The target is a LytT family two-component response regulator from Arcicella, possibly just one domain of it: MSNLIAHRDALLTVDSKRNIALFIDRIIMLKGEGNYTLFHLRDGKAKMFAHCINTYEEILQAKGFLRVHKSFMVNPQYVIDYNSDDSKLVLQNNLTASVSRRRKGILKEV

The starting design is a 65-residue minibinder: WSKWMKIFINAFIDIVSSFINGEISTEIFIEEIKDLIRIFIRYLLNGGEEDEEDELIFFRSKASQ

The predicted pose of the binder on its target:
């Protein structure tokens, strides 16, 4: 089988009560907004669901996502650049995510 | 219908709606449909994996075929 995306064939159930799920490898980043999480998708759409970002953390970390801030998780395959001057990741679709100093413990703010 | 069947149906509807509304290109639409089909087939081949009853259940690969 020449299907090179078999590991990309996974859904995250973002709202089990409404049976809504998103393709994990289409998620660029998550932004926590109180009791809601905003999912920024590769196609430019943003969808909000009534679960805090902590709800998704363990599952998405197992899939390679990085919790870079209390309010942000990012998919590293969409990270374009890291601006160390302001500690922000630049992602596809002109998205940015702040990186907290605690969550980048190996980086010392050069 | 099982929870997973409802999830696959809702994902299909969302993809089609996005295409009809002009929100995604034809190329993206085809890619997403192919990905959804692959996930569904893998679910069937794995015997309908039913790991957890959590609200955030995601499809999880069993050990290799």
């Amino acid at each position: 089988m020449s299907n090179l995306i078999a590991h990309r064939d996974a859904l995250l159930t973002v709202d089990s009560k409404r049976n809504i799920a998103l393709f994990i490898d289409r998620i660029i980043m998550l932004k926590g907004e109180g009791n809601y999480t905003l999912f920024h998708l590769r196609d430019g759409k943003a969808k909000m669901f009534a679960h805090c970002i902590n709800t998704y953390e363990e599952i998405l970390q197992a899939k390679g996502f990085l919790r870079v801030h209390k309010s942000f998780m990012v998919n590293p395959q969409y990270v374009i650049d890291y601006n160390s001057d302001d500690s922000k990741l630049v992602l596809q679709n002109n998205l940015t995510a702040s990186v907290s100093r605690r969550r980048k413990g190996i980086l010392k703010e050069v | 219908w099982s929870k997973w069947m409802k999830i696959f149906i809702n994902a299909f509807i969302d993809i089609v709606s996005s295409f009809i509304n002009g929100e995604i290109s034809t190329e993206i639409f085809i890619e997403e449909i192919k990905d959804l089909i692959r996930i569904f087939i893998r679910y069937l081949l794995n015997g309908g994996e039913e790991d957890e009853e959590d609200e955030l259940i995601f499809f999880r690969s069993k050990a290799s075929q």

The target's site includes strand residues A10 to T13, F23, K45 and K47, loop residues such as D9, N19, R42 and D43, and helical residues such as R26, T55, Y56 and I59. The binder brings two helices and a long tail. All complexes here are modelled, so structures and binding outcomes are predictions, not measurements.

Does R42→W + L56→S + F58→M make the modelled association less stable? The binder's R42 and F58 only graze the target's D9 and L11, while its L56 rests on T55 and Y56.

Yes, predicted stability falls, and the starting design remains the incumbent. No reliable pose emerges. Serine may be too small and polar to replace leucine, but the three mutations cannot be judged separately.

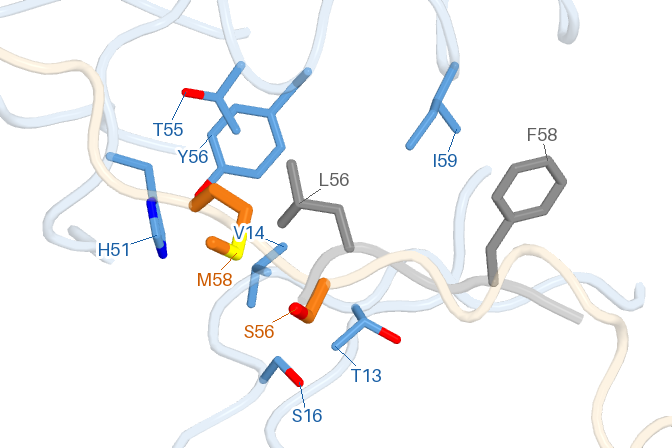
F58→M and L56→S laid onto the earlier pose near T55 and Y56, with old side chains gray, new ones orange and target residues blue. Dashes in these pictures mark polar contacts in a single prediction; only those that persist from model to model count as bonds in the text.

Is I24→N + I39→H + L56→N predicted to bind more tightly or more loosely than the incumbent? Binder I24 brushes target D43, I39 in the second helix lies against D9, A10, L11 and F23, and L56 meets T55 and Y56.

More loosely, by prediction, with no trustworthy pose. Three hydrophobic side chains become polar, and histidine plausibly suits the largely nonpolar patch under I39 poorly.

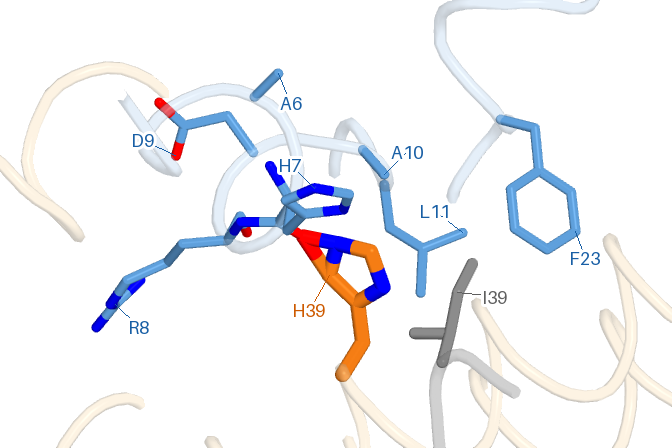
I39→H beside target D9, A10, L11 and F23.

What happens to computed binding with W1→L, at a binder terminus that has no steady hold on the target?

It is predicted to improve, and this becomes the incumbent. L1 makes no lasting contact either. The binder's K3 gains a hydrogen bond to target N19, but the contacts do not show why.

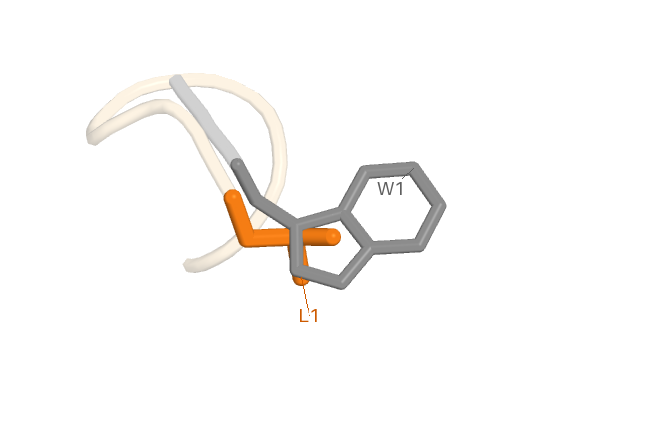
W1→L, with no target residue close enough to draw.

Keep, cut or indifferent on I7→F + E23→I + F58→W? Binder I7, in the first helix, leans on target N19, loop residue E23 forms a salt bridge with K45, and F58 has no steady partner.

Cut; predicted binding worsens sharply, and the pose is uncertain. Isoleucine cannot pair with a lysine's charge, and the larger rings may be hard to accommodate.

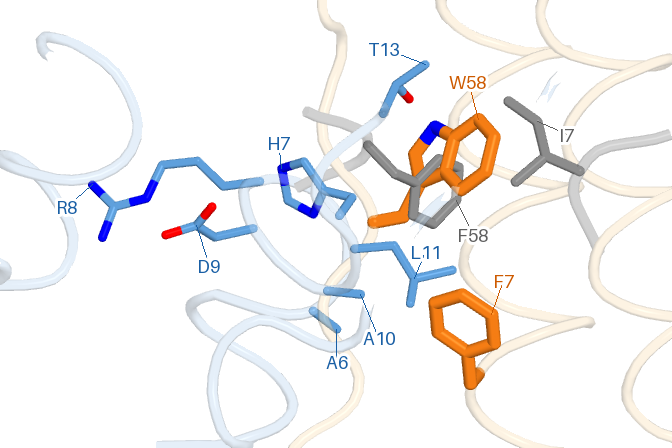
F58→W and I7→F, with target residues A6 to L11 and T13.

Is I28→E + E55→G + F58→D expected to destabilize the complex? In the incumbent, neither I28 in the second helix nor the two tail residues touch the target consistently.

No, the modelled association becomes more stable, and all three are carried forward. G55 makes backbone-to-backbone hydrogen bonds with target D9 and L11, D58 hydrogen-bonds to T13, and E28 has no steady partner. The tail appears to settle along the target's strand, perhaps helped by glycine's flexibility, though no mutation earns sole credit.

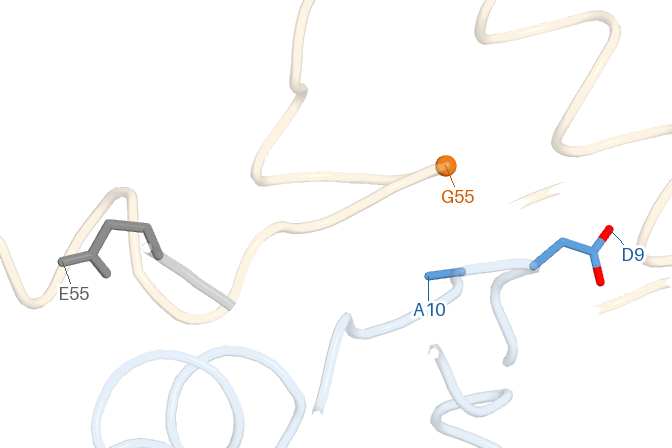
E55→G near target D9 and A10, with the old binder laid onto the new pose.

Is modelled binding tighter or looser with I33→M, at a second-helix position without a steady target contact?

Neither; it is predicted to bind about as well, so the incumbent stays. M33 also finds no partner, which probably explains the indifference.

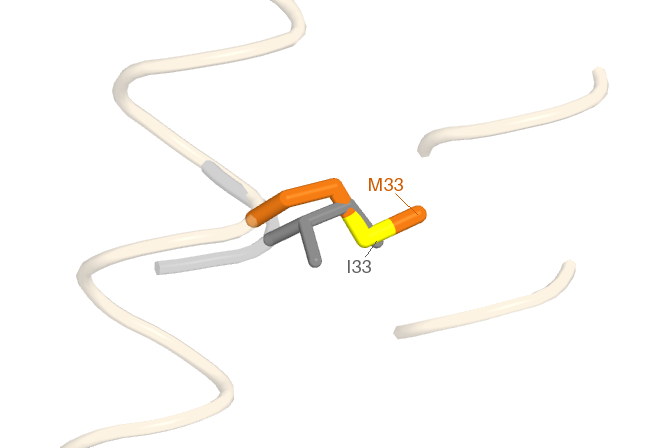
I33→M, with no target residue within drawing range.

What if we go with I7→T + I57→M + A63→Q? Binder I7 touches target N19, and A63 skims T55. I57 pairs its backbone with L11 and T13 and nestles against L12, I59 and K63.

Predicted binding gets much weaker, without a dependable pose. Isoleucine's branched side chain favors strand geometry, so methionine might loosen the pairing, although T7 could also be responsible.

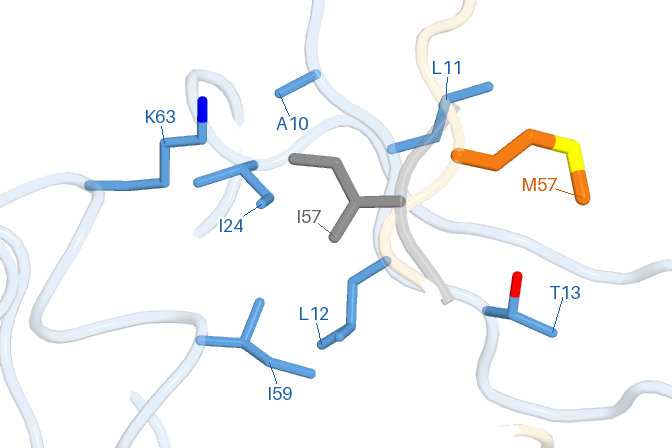
I57→M among target L11, L12, T13, I59 and K63.

What is the call on I15→A + R38→Y + K62→S? Binder I15, in the first helix, covers target F23, R38 in the second forms a salt bridge with D9, and K62 lies against E58 and I59.

Cut; computed binding is far worse, and no pose is convincing. Less hydrophobic cover for F23 and the loss of a charge pair are both plausible costs.

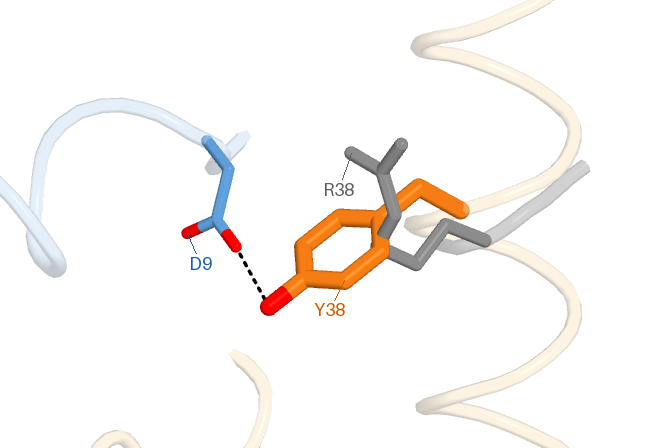
R38→Y next to target D9.

Is the computed association less stable with G55→E + D58→N + R60→L? In the binder's tail, G55 bonds to the backbone of target D9 and L11, D58 bonds to T13, and R60 barely reaches S16.

Yes, much less in the prediction, and the pose is unresolved. Restoring glutamate at 55 may hinder the backbone pairing and bring negative charge near D9, but that mutation is not tested alone.

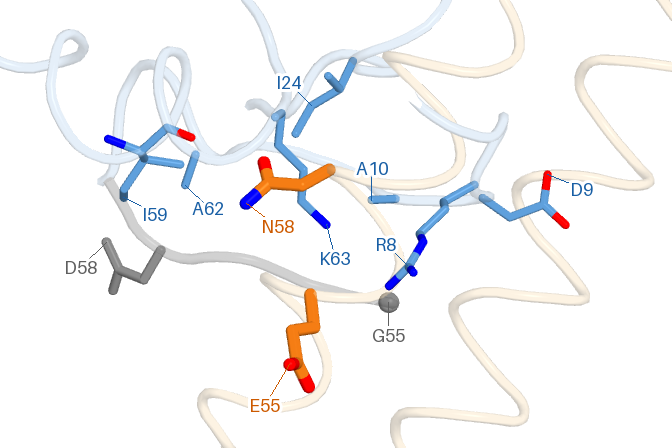
D58→N and G55→E laid onto the earlier pose, near target R8, D9, A10 and K63.

Is F59→A predicted to bind more tightly or more loosely? This tail phenylalanine contacts target T13, V14, S16, H51, T55 and Y56, and its backbone bonds to T13.

Neither; predicted binding is about level, and F59 stays. A59 retains only the Y56 contact, while the binder's E28 gains salt bridges to target R26 and R42. These may compensate, or the ring may contribute less than its reach suggests.

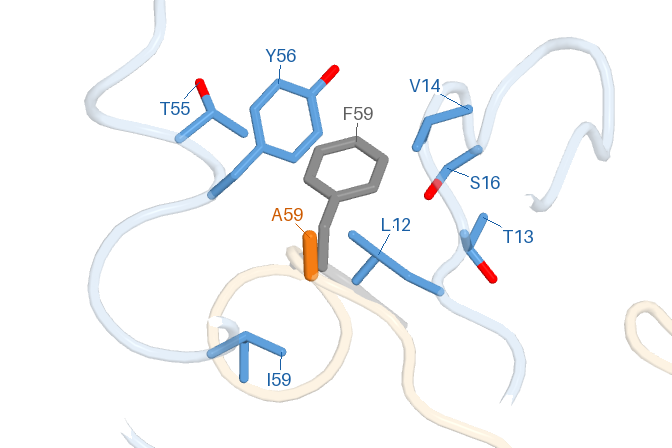
F59→A with target T13, V14, T55 and Y56.

How does modelled binding respond to N10→D? This first-helix asparagine hydrogen-bonds to the backbone of target R18 and N19.

It is predicted to weaken greatly, leaving no credible pose. Aspartate has nearly the same shape but is charged and cannot donate a hydrogen bond, so the amide probably serves as a donor to backbone carbonyls.

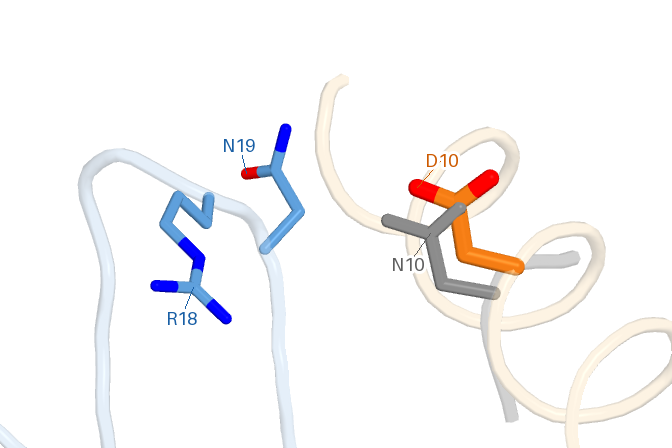
N10→D laid onto the earlier pose beside target R18 and N19.

Should we keep I7→Q + D14→V + R38→K, cut it, or shrug? Binder I7 rests on target N19, while D14 and R38 form salt bridges with K47 and D9 respectively.

Cut; modelled binding drops steeply, with no reliable pose. Valine cannot pair with K47, which may matter. Every variant altering I7 fares badly, but always alongside other mutations.

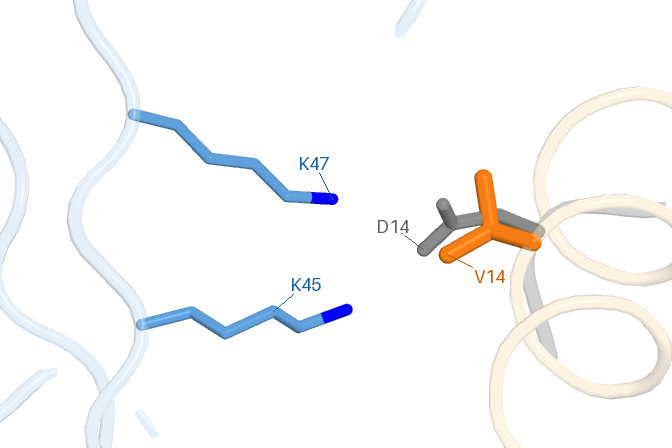
D14→V laid onto the earlier pose near target K45 and K47.

Does E32→Q + E49→K + E53→F make the modelled complex less stable? Binder E32, in the second helix, packs against target F23. In the tail, E49 has no steady partner, and E53 pairs with R8 and makes a backbone hydrogen bond to K63.

No, it is predicted to be far more stable and becomes the incumbent. Q32 touches F23 and R26 and hydrogen-bonds to D43, and the binder's E28 pairs with R26. K49 and F53 make no steady contacts. The amide probably replaces repulsion from D43 with a bond, though shedding negative charge from the tail could also help.

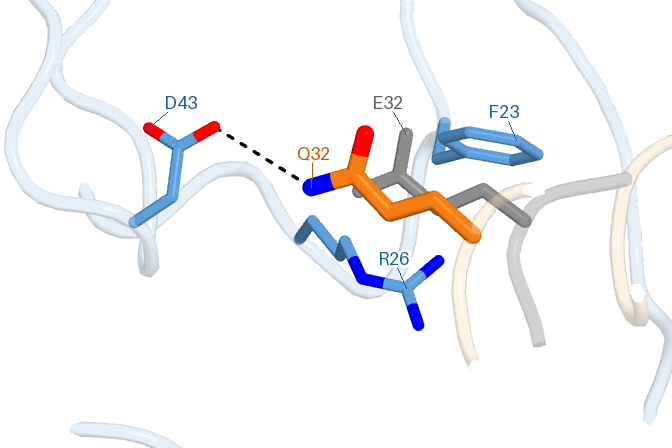
E32→Q with target F23, R26 and D43.

Is predicted binding tighter or looser with S17→T + D54→P + F59→A? Binder S17 has no steady contact, D54 grazes target R8 and A10, and F59 spans T13 to S16, H51, T55 and Y56.

Looser, according to the model. T17 finds no partner, P54 brushes A10, and A59 touches L12 and Y56 while keeping a backbone bond to T13. Since F59→A alone was neutral earlier, the cost may come from the other mutations or the changed background.

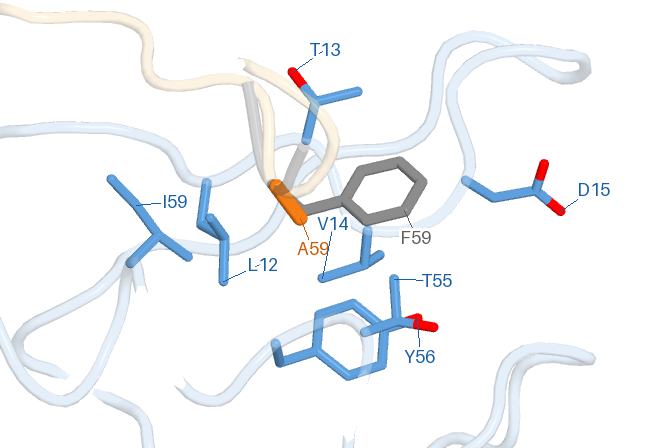
F59→A with target L12 to D15, T55 and Y56.

What does I37→L + F59→A + S64→N do to computed binding? Of these binder residues, only F59 holds the target steadily, across that same patch.

Predicted binding gets weaker. A59 touches only Y56, and L37 and N64 make no steady contact. The shared alanine hints that the ring matters more in this incumbent, without proving it.

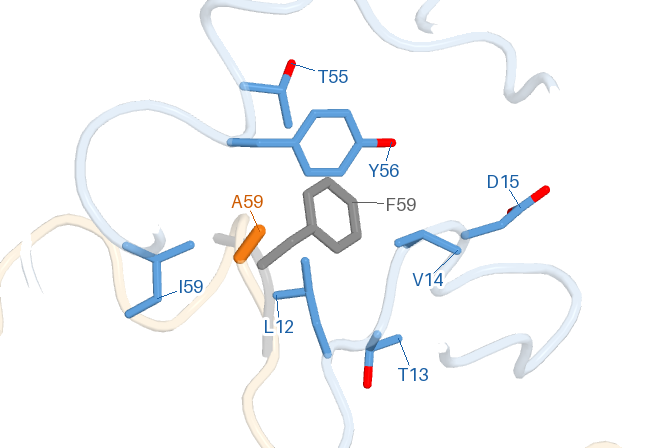
F59→A near target T13, V14, Y56 and I59.

Keep, cut or indifferent on D35→N + D58→E + R60→K? Binder D35, in the second helix, packs on target F23 and pairs with R26, though it sits near the like charges of D9 and D25. D58 lightly touches L12, T13 and I59, and R60 skims S16.

Cut; binding is predicted to be far worse. N35 keeps F23 but loses the salt bridge, E58 grazes T13, and K60 has no steady contact. The binder's Q32 also loses its bond to D43. Pairing with R26 may be worth more than relief from the nearby acids.

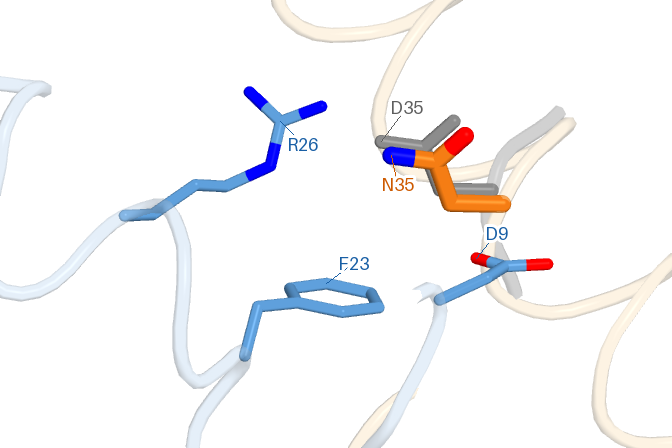
D35→N among target D9, F23 and R26.

The best design overall comes from round 13 and carries W1→L + I28→E + E32→Q + E49→K + E53→F + E55→G + F58→D. It has a confidently modelled interface and is predicted to bind far better than the start: LSKWMKIFINAFIDIVSSFINGEISTEEFIEQIKDLIRIFIRYLLNGGKEDEFDGLIDFRSKASQ

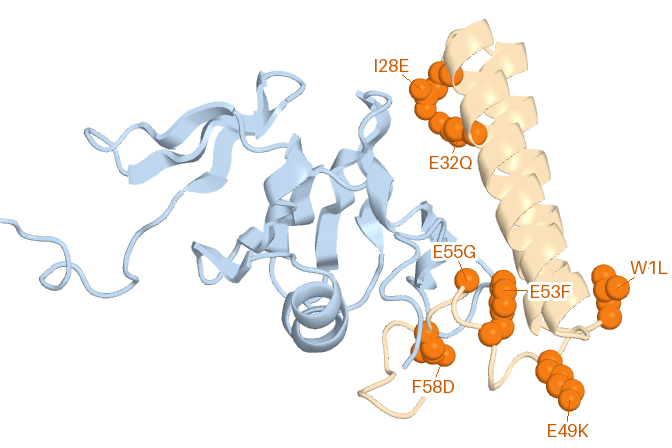
The final complex, target pale blue and binder pale orange, with side chains that differ from the start as orange spheres.

Against this target, the predictions favor hydrophobic binder residues at 15, 36 and 39 around target F23, and a tail that pairs with the target's backbone at L11 and T13 through G55 and I57. F59 and I7 are prudent to retain. The predictions also favor matched charges: binder D14 with target K47, E23 with K45, E28 and D35 with R26, E28 and E31 with R42, and R38 with D9. Neutral amides suit position 10, facing the backbone of N19, and position 32, facing D43.

The clearest thing to avoid is aspartate at 10. Broken salt bridges, smaller or polar replacements at hydrophobic contacts, and glutamate at 55 also accompany weaker predicted binding, though that evidence comes from combined mutations.